# A nanobody against the Lj965 prophage protein

The target is the Lj965 prophage protein from Leuconostoc, or possibly one domain of it: MSNQQLFTQLKQLAKLVEGNSVTVPAFSKESRTLLKDKATRNSKFDLIINKKGHRNKDIFSLVIMSSNYPDKIMMRLDYSGSSHKGVETPHVHIFDEQHDFGSKAISLQNLSSIMINQYMDALTWFLKENSVDMSGVQIQETIV

The starting binder is a nanobody, numbered sequentially along its chain: EVQLVESGGGLVQAGGSLRLSCVASGIIVEDNIMAWYRQPPGNERDWVATIFGSSTLYADSVKGRFTVSRDNAKNTLYLQMNSLEPEDTATYYCWDSDDNIWGQGTLVTVSS

The two are predicted to dock like this:
Amino acid sequence: MSNQQLFTQLKQLAKLVEGNSVTVPAFSKESRTLLKDKATRNSKFDLIINKKGHRNKDIFSLVIMSSNYPDKIMMRLDYSGSSHKGVETPHVHIFDEQHDFGSKAISLQNLSSIMINQYMDALTWFLKENSVDMSGVQIQETIV
Amino acid sequence: EVQLVESGGGLVQAGGSLRLSCVASGIIVEDNIMAWYRQPPGNERDWVATIFGSSTLYADSVKGRFTVSRDNAKNTLYLQMNSLEPEDTATYYCWDSDDNIWGQGTLVTVSS
């Protein structure tokens, strides 16, 4: 199986949120949520939500990683922060072969069919784009 | 230009320890997703550990024995390897996710 085929397969696997809760961390913190393959429970994914920034209070980044992918990182969304090679935030890095394993940034608005007005829109897009089953899942914002 | 330079490899007895360093230029290690990989002789490259923000992740084979960290003032990524085993023998590479750049690697040989 080619790397591109493996990436596509893992991206499309329906995923369950362990504990039925995704925590958006407090300012300057991060959270890590375990996802599992819905059908077999054999593949593990990590969702990392990072609000940790030392130069800007509003840093918000999302990462999904897979234990079954050779480079481990599948996708990163930077909602805020610096541009990457001329592509302003919010933007996405896709760690497949077609996107040079994450070195190319793509504007989120070019990928999303819905308007992205706030970080929760970006989080919702990110979860659905990676086939996360949101049935019964609570997204909880952490207050300091 | 982005450059990553690994060092600290060598020959060590089983049960021993080594600390690998990856000195970066052209990027800011603190801001990037950084990782360690290793390539055993005659085998494919395997993921070892990743650091992003304060989050660290480890392959099951090294969990509890290896620790990834960084020194932001020196723009340097570290891999502390304890309780080394012969199967840890490999060339170890650091990796920068933003540019998909690898270092040249540093060889670790663990003798039985």

Every structure and every effect on binding described here comes from computation, with no experiment behind it.

## The binder's CDR2 and CDR3 loops

Step 1 makes the edit F52K in CDR2, and computed binding goes down. The edit trades an aromatic ring for a flexible, positively charged chain. Neither the starting design nor the variant settles into a reliable position on the target, so there are no contacts to explain the drop.

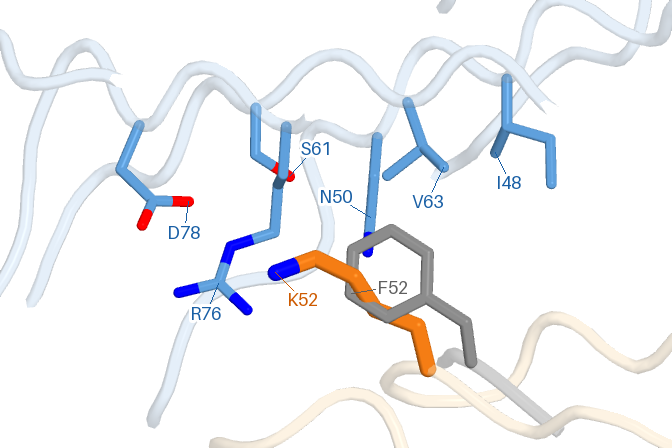
The binder edit F52K with target I48, N50, V63 and R76, showing the old side chain in gray, the new one in orange and the target's residues in blue. These views use one predicted model apiece and draw its polar contacts as dashes; the text goes by what most predictions agree on, which may be fewer bonds.

Step 2 tries S97A in CDR3, which comes out behind the starting design in the prediction. Alanine is serine without its hydroxyl, so its side chain cannot form hydrogen bonds. With the placement still uncertain, we cannot tell whether that hydroxyl has a partner.

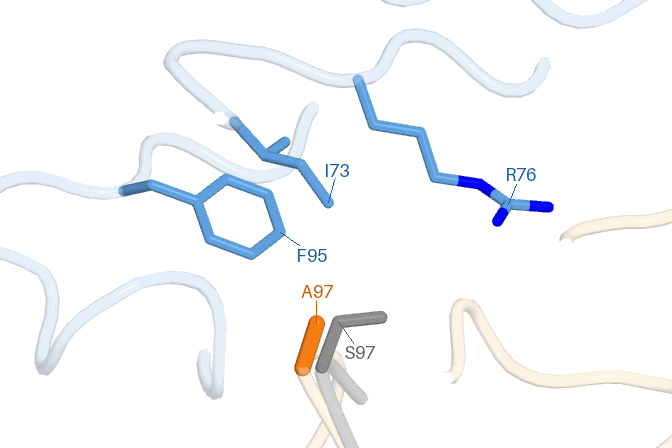
The binder edit S97A with target I73, R76 and F95.

With S55E in step 3, computed binding goes down as well. A small, neutral CDR2 residue becomes longer and negatively charged, but the model again offers no dependable complex in which to separate size from charge.

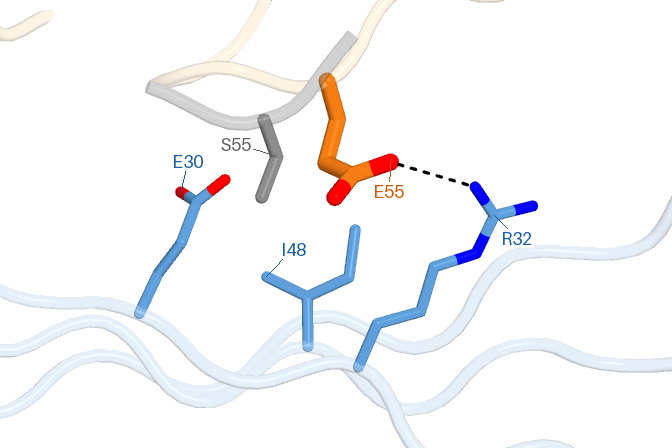
The binder edit S55E with target E30, R32 and I48.

Step 4 puts W95T at the base of CDR3, and the variant falls behind in the prediction. Threonine has far less surface than tryptophan, though without a credible docking that cannot be tied to any lost contact. The starting sequence remains the best design so far.

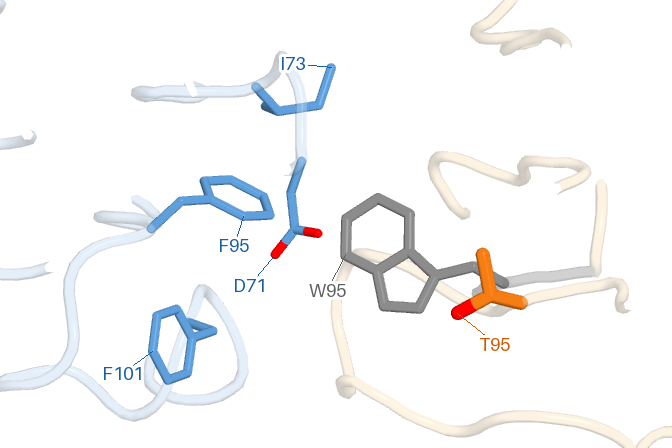
The binder edit W95T with target D71, I73, F95 and F101.

## The target's strands and its D100 loop

Step 5 makes L57F in CDR2, and computed binding goes up sharply. Where the leucine design has no trustworthy placement, the phenylalanine design docks with its ring against target R32, D46, I48 and M65, all on strands. I48 and M65 are hydrophobic, and arginine offers a carbon chain and a flat end group that an aromatic ring can lie against. The broad, rigid ring probably covers this patch better than branched leucine can. L57F is carried forward.

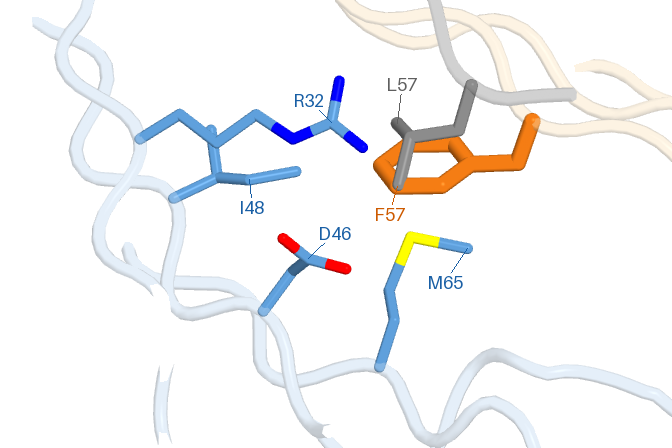
The binder edit L57F with target R32, D46, I48 and M65.

Step 6 changes the same position with F57R, and the design comes out far behind in the prediction. The ring's contacts with target R32, D46, I48 and M65 give way to an uncertain placement of the whole binder. Arginine could in principle pair with D46, but it would also bring positive charge near R32 and probably cover the hydrophobic residues poorly.

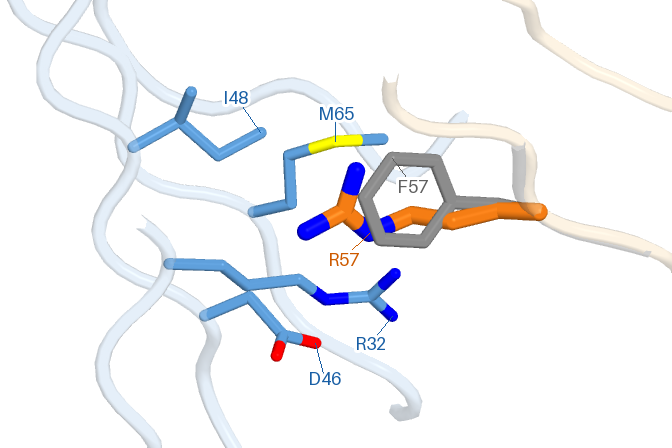
The binder edit F57R, laid onto the earlier design's pose, with target R32, D46, I48 and M65.

In step 7, the CDR3 edit N100D sends computed binding steeply down. In the best design so far, binder N100 hydrogen-bonds to target D100, including its backbone, whereas the variant has no well-defined docking. Aspartate has nearly the shape of asparagine, but it cannot donate a hydrogen bond, and here it would face another negative charge. Either difference could be responsible.

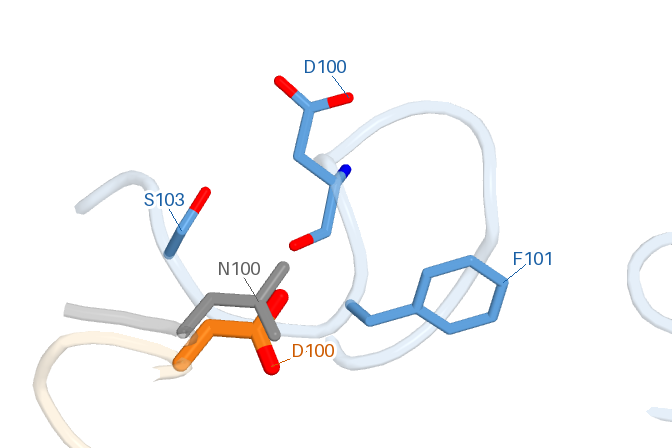
The binder edit N100D with target D100, F101 and S103.

Step 8 tries N100L, which also lands far behind in the prediction. The hydrogen bonding to target D100 is again lost along with any reliable placement. Leucine is uncharged, so repulsion cannot account for both results. What leucine and aspartate share is the lack of a side-chain donor, which suggests that the asparagine amide matters at this stage.

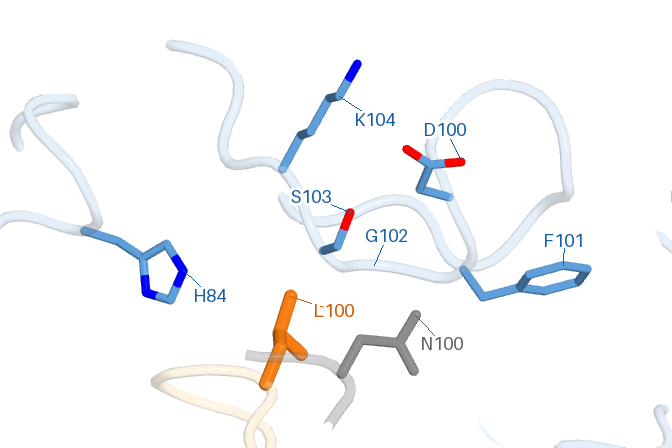
The binder edit N100L with target D100, F101, G102 and S103.

Step 9 returns to CDR2 with S55Y, and computed binding goes down. Binder S55 hydrogen-bonds to target E30 through both its backbone and its hydroxyl. Tyrosine gives this up to lie against target E30, S31, R32 and I48 and hydrogen-bond to the backbone of R32. Touching more of the target is no guarantee of improvement: the close polar fit of serine seems to be worth more than the added surface.

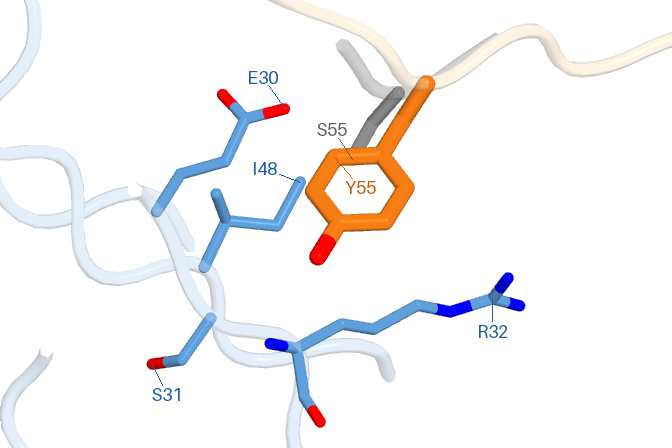
The binder edit S55Y with target E30, S31, R32 and I48.

Step 10 is F57Q, and computed binding goes down by a large margin. The packing on target R32, D46, I48 and M65 disappears, and the binder can no longer be placed with confidence. Glutamine is neutral, so the charge of arginine is not needed to explain step 6. Hydrophobic leucine does not establish a clear docking either, so the likeliest requirement is the size and flatness of an aromatic ring. F57 stays.

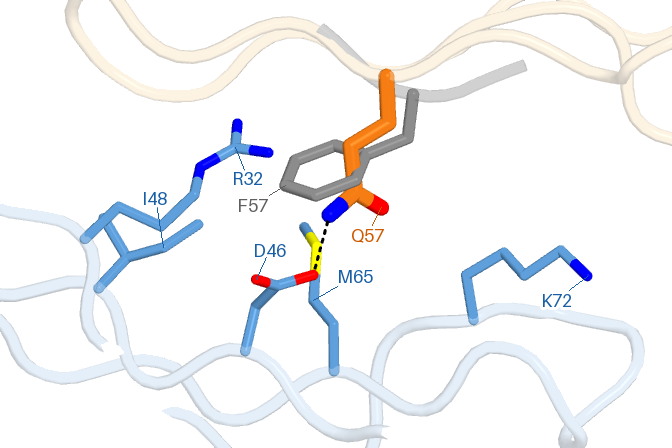
The binder edit F57Q with target R32, D46, I48 and M65.

## The CDR2 turn, facing target E30 and K52

The edit in step 11 is G53N, which comes out behind in the prediction. Binder G53 only grazes target E30, N50 and K52, while asparagine rests against N50 and K52 and hydrogen-bonds to N50. The costs appear elsewhere. Binder E30 loses its hydrogen bond and packing with target H54, and binder S54 loses its backbone hydrogen bond to target E30. Glycine allows backbone shapes that other residues resist, so a side chain here may distort the turn or nudge the binder out of position.

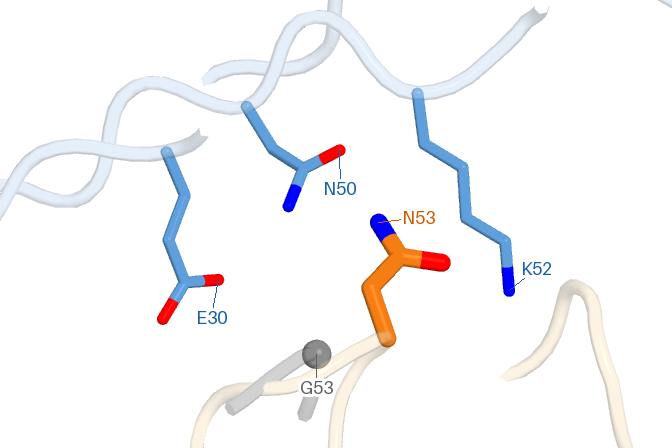
The binder edit G53N with target E30, N50 and K52.

Step 12 moves one residue along to S54E, and computed binding goes up. Serine hydrogen-bonds to target E30 through backbone and side chain. Glutamate keeps the backbone bond, gives up the other, and reaches target K52, packing against it and forming a salt bridge. It also sits close to the like charge of target E30, but the pairing with lysine apparently outweighs that. The best design so far now carries L57F+S54E.

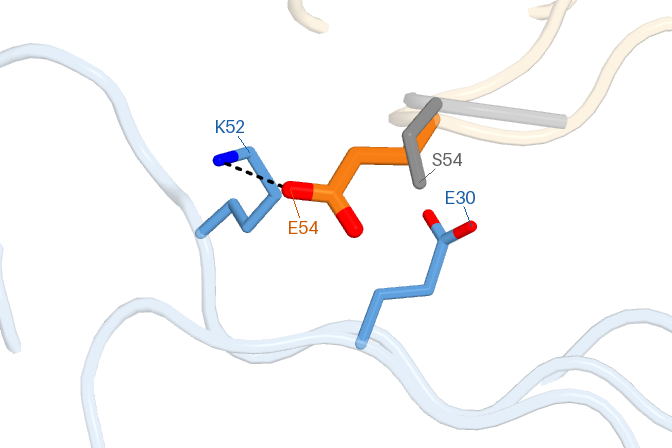
The binder edit S54E with target E30 and K52.

Step 13 repeats S55Y on this new background, and it finishes far behind in the prediction. As before, tyrosine exchanges the hydrogen bonds to target E30 for packing on target E30, S31, R32 and I48 and a bond to the R32 backbone. This time binder D98 gains a salt bridge with target R76 but leaves target H84, binder E30 comes away from target H54, and binder F57 loses touch with target D46. The bulky ring appears to shift the wider interface, which may explain the heavier penalty.

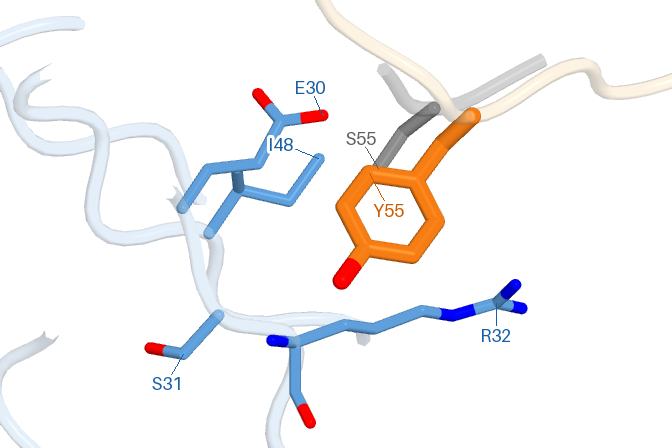
The binder edit S55Y with target E30, S31, R32 and I48.

## CDR3 and CDR1 against the target's loops

Step 14 makes D98Y in CDR3, and computed binding stays about level. Aspartate and tyrosine both lean on target H84, although the variant loses the contact between binder E30 and target H54. Such different side chains giving similar results suggests that the H84 contact is not selective. With nothing gained, D98 is kept.

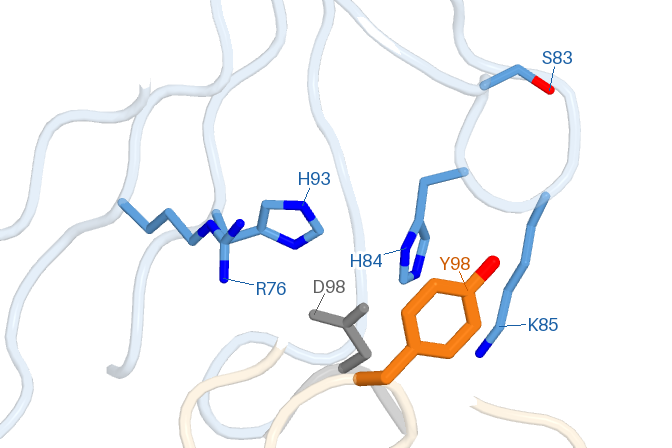
The binder edit D98Y with target R76, H84, K85 and H93.

Step 15 edits the binder's CDR1 with E30Y, and computed binding goes down. The glutamate rests on target H54, while the tyrosine rests on target K52 instead. Losing H54 is an incomplete explanation, since step 14 loses the same contact at no clear cost. Removing a negative charge near target K52 may contribute, but the contacts do not settle it.

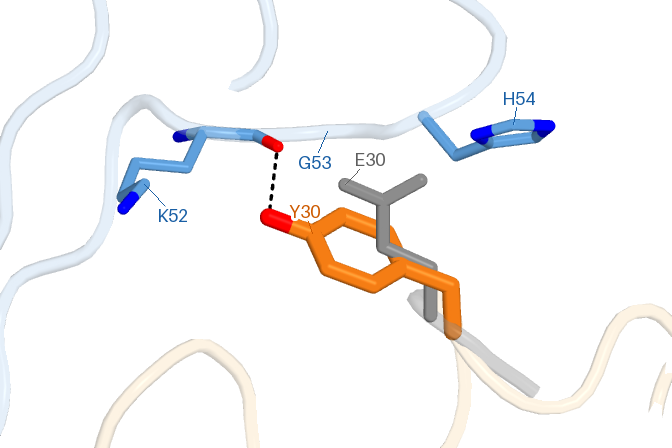
The binder edit E30Y with target K52, G53 and H54.

Step 16 makes W95R at the base of CDR3, and the design comes out far ahead in the prediction. Tryptophan packs on target I73 and F95, whereas arginine forms a salt bridge with target D71. The rest of CDR3 adjusts too. Binder D98 leaves target H84 to pack on and form a salt bridge with target R76, binder D99 hydrogen-bonds to target H84, and binder S97 comes away from target F95.

The gain probably reflects the D71 pairing together with this reseating of the loop. A bridge to R76 does not suffice alone, since it also appears in step 13. Nor does simply removing tryptophan look sufficient, given W95T in step 4, although that edit is made on a design with no clear docking. W95R is kept.

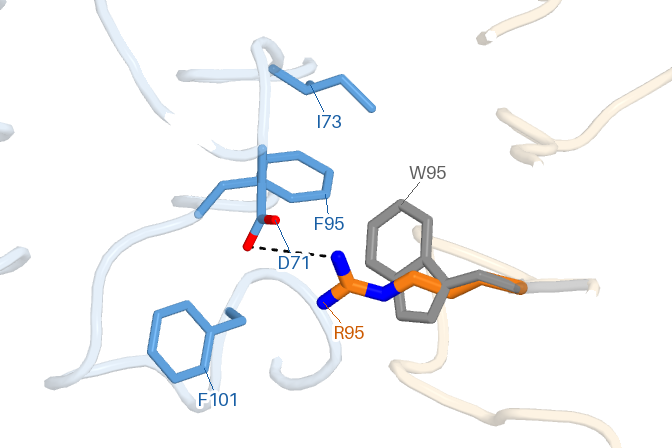
The binder edit W95R with target D71, I73, F95 and F101.

## The whole interface

The best design overall is S54E+L57F+W95R. It comes out far ahead of the start in the prediction, and its interface is modelled with confidence.

Its sequence is: EVQLVESGGGLVQAGGSLRLSCVASGIIVEDNIMAWYRQPPGNERDWVATIFGESTFYADSVKGRFTVSRDNAKNTLYLQMNSLEPEDTATYYCRDSDDNIWGQGTLVTVSS

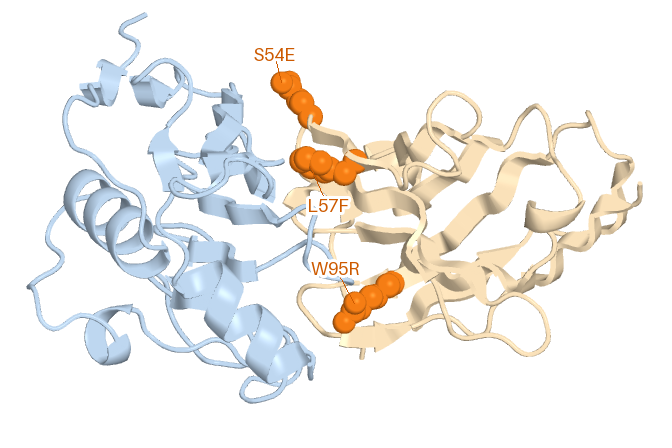
The whole final complex, with the target in pale blue, the binder in pale orange and the side chains that differ from the start as orange spheres.

On the target's strands, the predictions favor aromatic cover. Binder F57 lies on target R32, D46, I48 and M65, and leucine, arginine and glutamine all fare much worse there. Beside it, binder F52 packs on target I48, N50, V63 and R76, binder I33 on target V63, I73 and R76, and binder T50 on target M65.

Around that patch, the predictions favor matched charges: glutamate at binder position 54 for target K52, and arginine at 95 for target D71. Binder D98 and D99 meet target R76 and H84. Binder I28 and D31 contact target H54, D31 also bonds to target R76 through its backbone, and the framework residues Y37 and W47 meet target D71 and K72 respectively. Most of these supporting residues are never varied, so their individual worth is unknown.

The predictions also favor keeping the CDR2 turn compact, with glycine at 53 and a serine at 55 that hydrogen-bonds to target E30. They favor asparagine over aspartate or leucine at binder position 100, although its bonds to target D100 are not among the final contacts. The edits to avoid are those that remove the ring at 57, put lysine at 52 or tyrosine at binder position 30, or add bulk at 53 or 55, where new contacts come at the expense of existing hydrogen bonds.